# Designing a minibinder for a 2Fe-2S ferredoxin-type domain

The target is a 2Fe-2S ferredoxin-type domain-containing protein from the Bacteroidota/Chlorobiota group.

Target sequence: MAIILDIKNLNQKTILLSEKKTILHSLAENNIDWMQACGAKGRCTTCKMIILEGEEYLNSLTEAENKFLAQERLKPHERLACQAMPLENEKATISVKVPKIYQLPHIEYQD

Starting binder sequence: SEEKLEDAVYELIDKFAIIILEFAREGRTDPEELMREFEKAFDKVVKKYGVSPEEVLEMFKEVQ

In silico complex, binder last:
């Protein structure tokens, strides 16, 4: 039914997620600027988010994410917003933060 | 191999993105400094993957 993304270091902004869409797609629909350099293809790590809570409500790591994990370009508890999708659930909150290295210069974050 | 070359190119795209973001955040506008940072990233990626610099540049242009 309703899965909420809570972006802790972006003024604790919350958005509603959809189980048929990536988190990056839902961010775009809510007009939240998010870094991505490869066109959401899972070929880079610039759309990375750090999962603080609710990792169990996301799909399993994709093949692209597993490749990056093996390369140590993705760490435990990190997901790519262009790959991560919420699982169907009646009520859940996933809490994340934007890694400093991928923070956009026109946006104020709380680290 | 082509897989290694492709991995190198996309890692380079990632590193270039980081450099651009850092320069923007810090108000750094010197094009010569930017080019030096790009060259350092390029050299690191070429060395890491053991790939031809010429092939990296060629594929980089193709995926742009």
């Amino acid at each position: 039914m309703a899965i909420i993304l809570d972006i802790k270091n972006l003024n604790q902004k919350t958005i509603l997620l959809s189980e048929k869409k990536t988190i990056l797609h839902s961010l775009a629909e809510n007009n939240i600027d998010w870094m991505q350099a490869c066109g959401a293809k899972g070929r880079c790590t610039t759309c990375k988010m750090i999962i603080l809570e609710g990792e169990e409500y996301l799909n399993s790591l994709t093949e692209a994410e597993n490749k990056f994990l093996a390369q140590e370009r993705l760490k435990p508890h990190e997901r790519l917003a262009c790959q991560a999708m919420p699982l169907e659930n009646e009520k859940a909150t996933i809490s994340v933060k934007v890694p400093k290295i991928y923070q956009l210069p026109h946006i104020e974050y709380q680290d | 191999s082509e897989e290694k070359l492709e991995d190198a190119v996309y890692e380079l795209i990632d590193k270039f993105a980081i450099i651009i973001l850092e320069f923007a955040r810090e108000g750094r506008t010197d094009p010569e400094e930017l080019m030096r940072e790009f060259e350092k990233a390029f050299d690191k990626v070429v060395k890491k993957y053991g790939v031809s610099p010429e092939e990296v540049l060629e594929m980089f242009k193709e995926v742009q």

All structures and outcomes here are computed predictions, unverified by experiment.

## Variant 1

Q: Could E6Y/D14I/A17L/Y49M boost the binder's predicted affinity?

A: No, it likely reduces binding sharply, and the parent sequence stays. In the binder's first helix, E6 forms a salt bridge with target R43, while D14 pairs with target R73 and hydrogen-bonds to T45 and Y102. Neither replacement is charged. The variant cannot be placed reliably, so any explanation is inference.

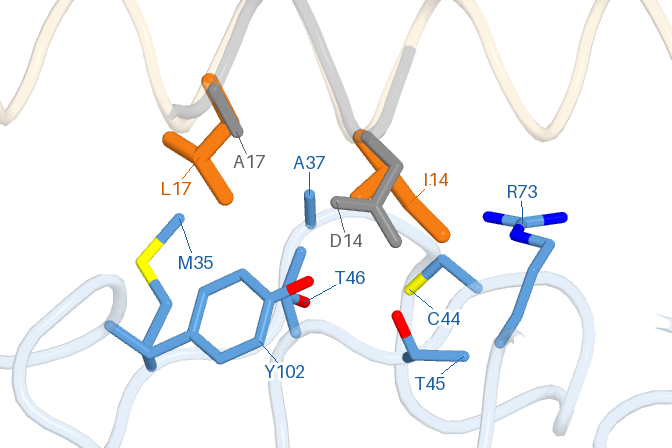
D14I/A17L laid onto the parent's pose near target T45, T46 and R73, with old side chains gray, new ones orange and target residues blue. Throughout, dashed lines are the polar contacts of just the one model drawn; the text goes by what most predictions agree on, which may be fewer bonds.

## Variant 2

Q: Does E3K/Y10I give stronger predicted binding than the parent sequence?

A: No, predicted binding weakens. Binder E3 pairs with target K67, which a lysine may repel, and isoleucine removes the Y10 ring that rests against target C38 and R43. No dependable pose emerges.

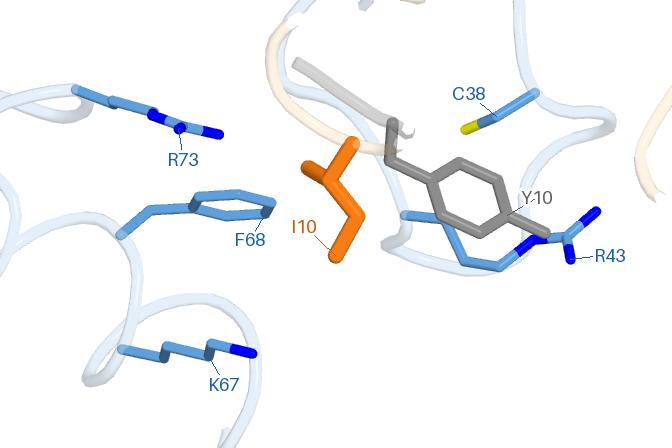
Y10I with target C38, R43 and R73.

## Variant 3

Q: Is E6D/Y10P/E11L/L21H predicted to be favourable or unfavourable for binding?

A: Unfavourable, with an uncertain pose. Proline may distort the first helix, and histidine puts a polar ring where binder L21 meets the greasy side chains of target M35 and Y102.

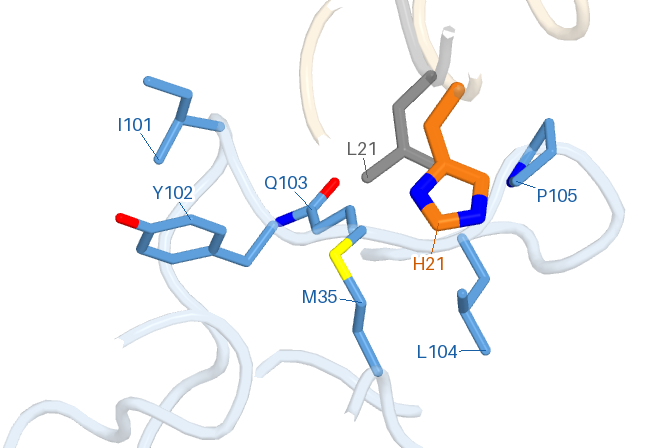
L21H with target M35 and Y102.

## Variant 4

Q: Could E11K/I13V/D14E/A17E raise predicted affinity?

A: No, it likely reduces binding, and placement is unreliable. D14E keeps the charge but may overreach its partners, target T45 and R73. E11K puts a positive charge beside that arginine, and A17E adds a negative one near target M35 and A37.

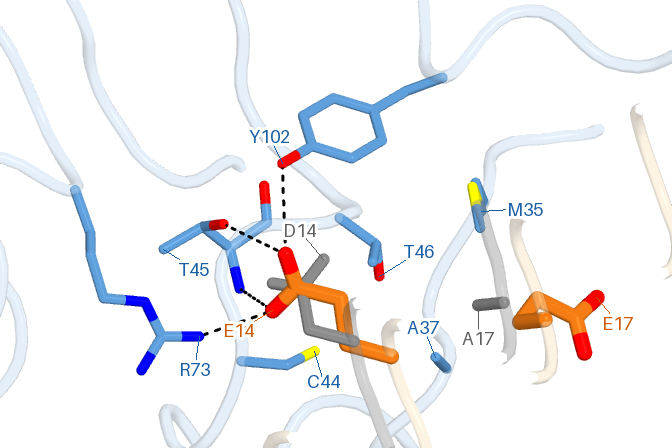
D14E/A17E with target M35, A37, T45 and R73.

## Variant 5

Q: Does E3D/Y10W/D14T/I18Y strengthen predicted binding?

A: No, it weakens greatly, leaving no trustworthy pose. Threonine cannot reproduce binder D14's salt bridge with target R73, and the larger rings at binder positions 10 and 18 may crowd target R43 and Y102.

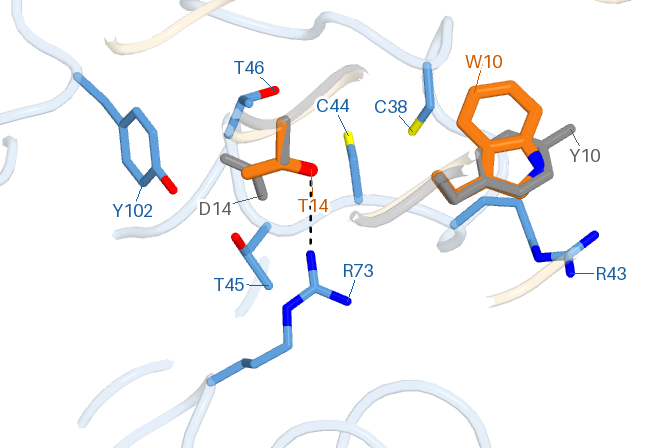
D14T/Y10W with target R43, T45 and R73.

## Variant 6

Q: Is D14F/A24N expected to help or harm binding?

A: It is expected to harm it severely, and the pose is unresolved. Phenylalanine can make none of binder D14's polar bonds, a plausible cause. However, A24N also alters the small nonpolar contact with target P105.

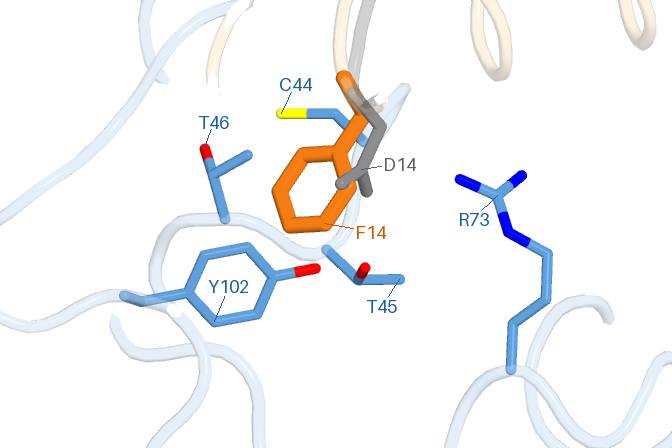
D14F laid onto the parent's pose near target T45, R73 and Y102.

## Variant 7

Q: Could Y10D/A17P/A24R/V63I boost predicted affinity?

A: No, it likely reduces binding, with no settled pose. Aspartate might suit the target's nearby R43 and R73, but proline at binder position 17 risks kinking the contact helix and could mask any benefit.

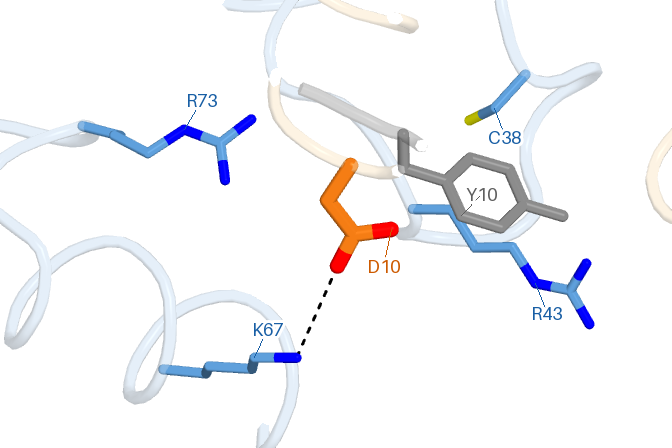
Y10D with target R43 and R73.

## Variant 8

Q: Does E6S/Y10F/L21R/R25D bind more strongly than the parent sequence in the prediction?

A: No, far more weakly, and its placement is doubtful. Serine cannot keep binder E6's salt bridge, L21R brings charge to a nonpolar contact, and aspartate cannot donate R25's hydrogen bond to the backbone of target Q103.

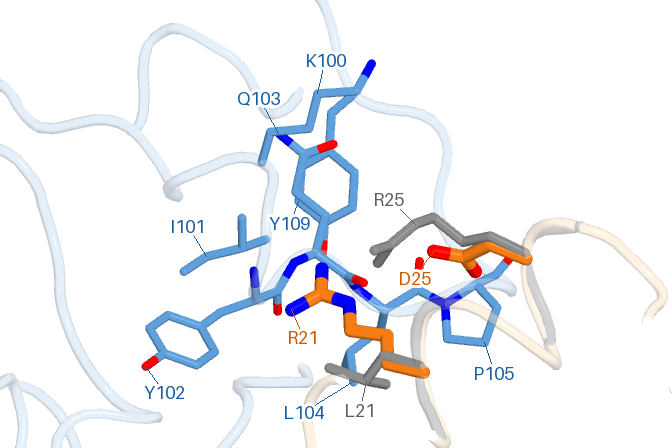
L21R/R25D laid onto the parent's pose near target Y102, Q103 and P105.

## Variant 9

Q: Is Y10S/V63I predicted to be favourable or unfavourable for binding?

A: Strongly favourable, and this becomes the parent sequence. Where tyrosine leaned on target C38 and R43, binder S10 hydrogen-bonds to the R43 backbone and to R73, which also bonds to the binder's backbone here. Binder I13 gains contact with target C44, although the E6 salt bridge and E11's contact with target R73 disappear.

A small hydroxyl side chain plausibly lets the helix settle against this loop. I63, in the third helix, only grazes target R43, but the two mutations are not tested separately.

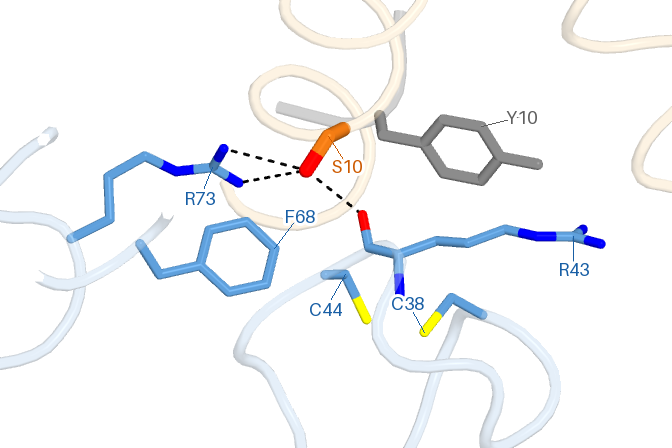
Y10S with target R43, C44 and R73.

## Variant 10

Q: Could A17G/A24L raise predicted affinity?

A: No, it likely reduces binding. Glycine loses binder A17's light contacts with target A37 and T46 and may loosen the helix. Binder L24 meets target P105 as alanine does, adding no new partner.

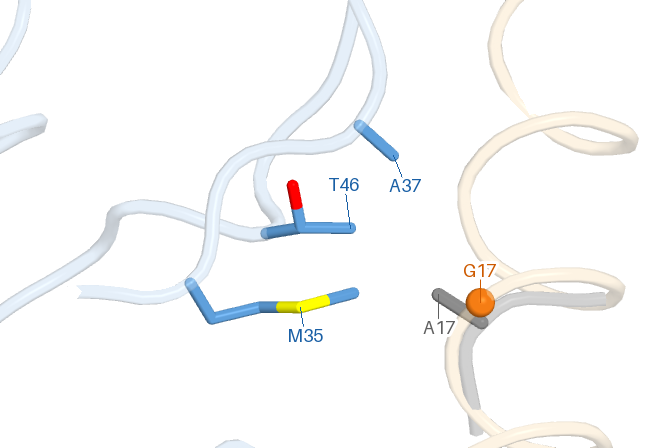
A17G with target M35, A37 and T46.

## Variant 11

Q: Does I18M/L21I/A24L/I63L strengthen predicted binding?

A: No, it weakens. Binder M18 rests on target I101 instead of Y102, while the other mutated positions keep their partners. Losing the contact with that ring may matter, but the contacts give no clear explanation.

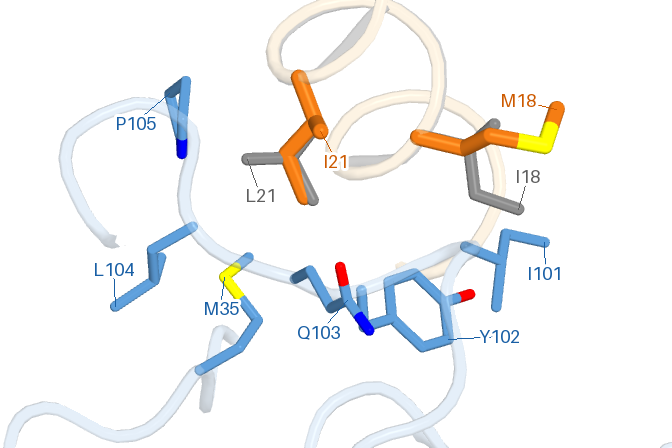
L21I/I18M with target M35, I101 and Y102.

## Variant 12

Q: Is S10F/I18L/S52D/F60M expected to help or harm binding?

A: It is expected to harm it badly, and no reliable pose remains. Phenylalanine restores bulk at binder position 10 and removes the hydroxyl that bonds to target R43 and R73. Binder S52 and F60 have no steady target contact, so any effect there is probably indirect.

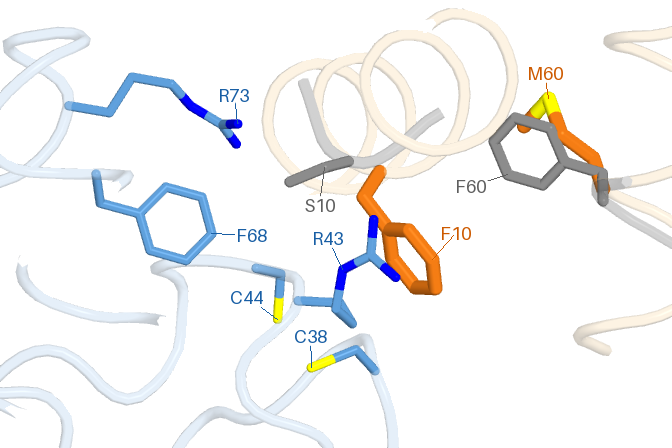
S10F/F60M with target R43, C44 and R73.

## Variant 13

Q: Could E3L/I18L/L21K/I63E boost predicted affinity?

A: No, it likely reduces binding sharply. Binder L3 loses the salt bridge to target K67. Binder K21 keeps target M35 and reaches P105 and the I101 backbone, but leaves Y102. Those losses may outweigh the additions, including binder E63's faint contact with target K41.

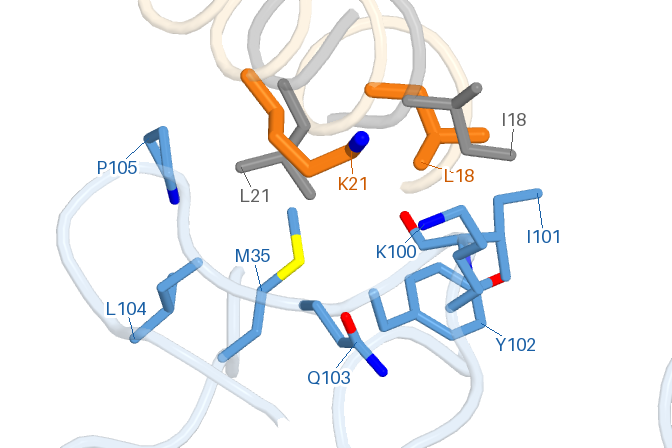
L21K/I18L with target M35, I101, Y102 and P105.

## Variant 14

Q: Does K15Q/Y49W/E55A/E58K give stronger predicted binding than the parent sequence?

A: Yes, stronger binding is predicted, and all four mutations carry forward. In the binder's second helix, W49 lies against target Q71, which the parent's tyrosine does not steadily reach. Binder E11 also regains contact with target R73. The broader ring is a plausible contributor, though the other mutations, which make no steady target contact, could act indirectly.

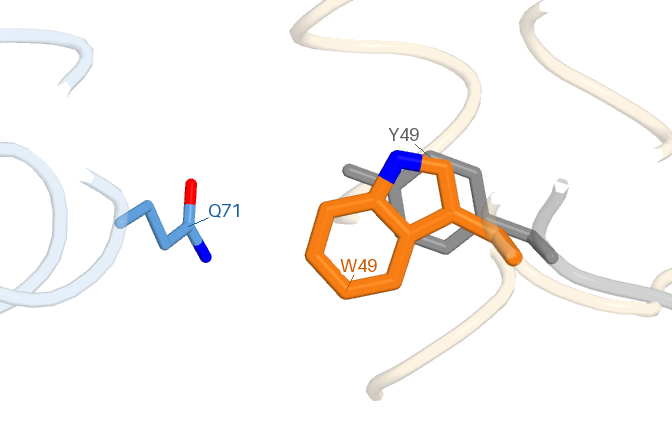
Y49W with target Q71.

## Variant 15

Q: Is S10N/F42L/A55E/I63V predicted to be favourable or unfavourable for binding?

A: Unfavourable. Binder N10 touches target R43 and keeps its backbone bond to R73, but serine's side-chain hydrogen bonds are gone, suggesting that polarity alone is insufficient. F42L, away from the interface, and the two reversions may also contribute.

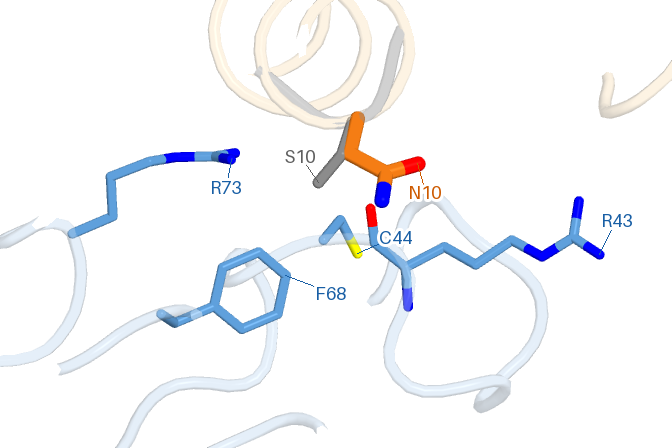
S10N with target R43 and R73.

## Variant 16

Q: Could E3W/S10N/A17F/L21I raise predicted affinity?

A: No, it likely reduces binding greatly, and the pose is uncertain. The variant removes the acid facing target K67 and the serine facing R43 and R73. Phenylalanine may also be too large for binder A17's place beside target M35, A37 and T46.

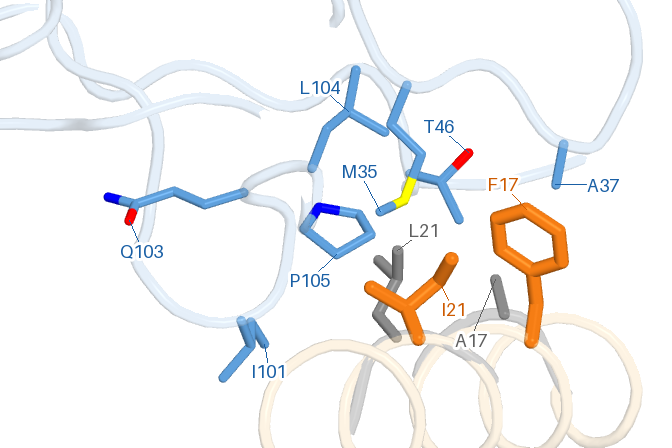
L21I/A17F with target M35, A37 and T46.

## What this target wants from a binder

The best design is variant 14, which carries Y10S/K15Q/Y49W/E55A/E58K/V63I. It is predicted to bind far better than the starting binder, with a confidently modelled interface.

Final binder sequence: SEEKLEDAVSELIDQFAIIILEFAREGRTDPEELMREFEKAFDKVVKKWGVSPEAVLKMFKEIQ

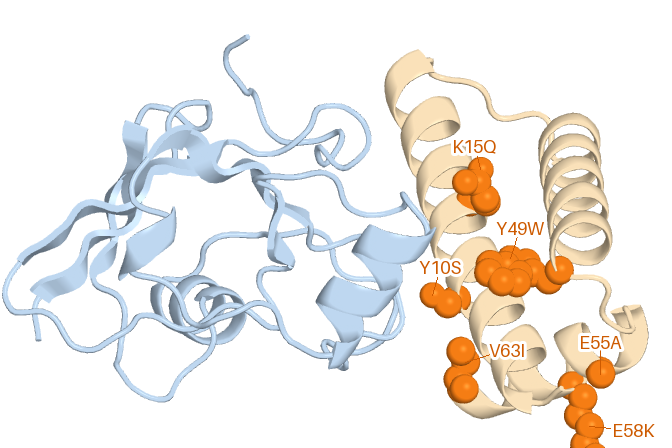
The final complex, with the target pale blue, the binder pale orange and side chains that differ from the start as orange spheres.

The predictions favour an interface carried by the binder's first helix, with a polar centre. Serine at position 10 bonds to target R43 and R73, and aspartate at 14 to T45 and R73. Acids at binder positions 3 and 7 pair with target K67.

Further along, they favour nonpolar binder residues: I13 against target A37 and C44, I18 and L21 against Y102, L21 also against M35, and alanines at 17 and 24. Binder R25 bonds to the backbone of target Q103, while W49 adds a contact with Q71 from the second helix.

The predictions discourage bulk at binder positions 10 and 17, replacing D14, removing the acid at 3, charge at 21, and proline or glycine within the contact helix. Every variant combines mutations, so these preferences remain inferences.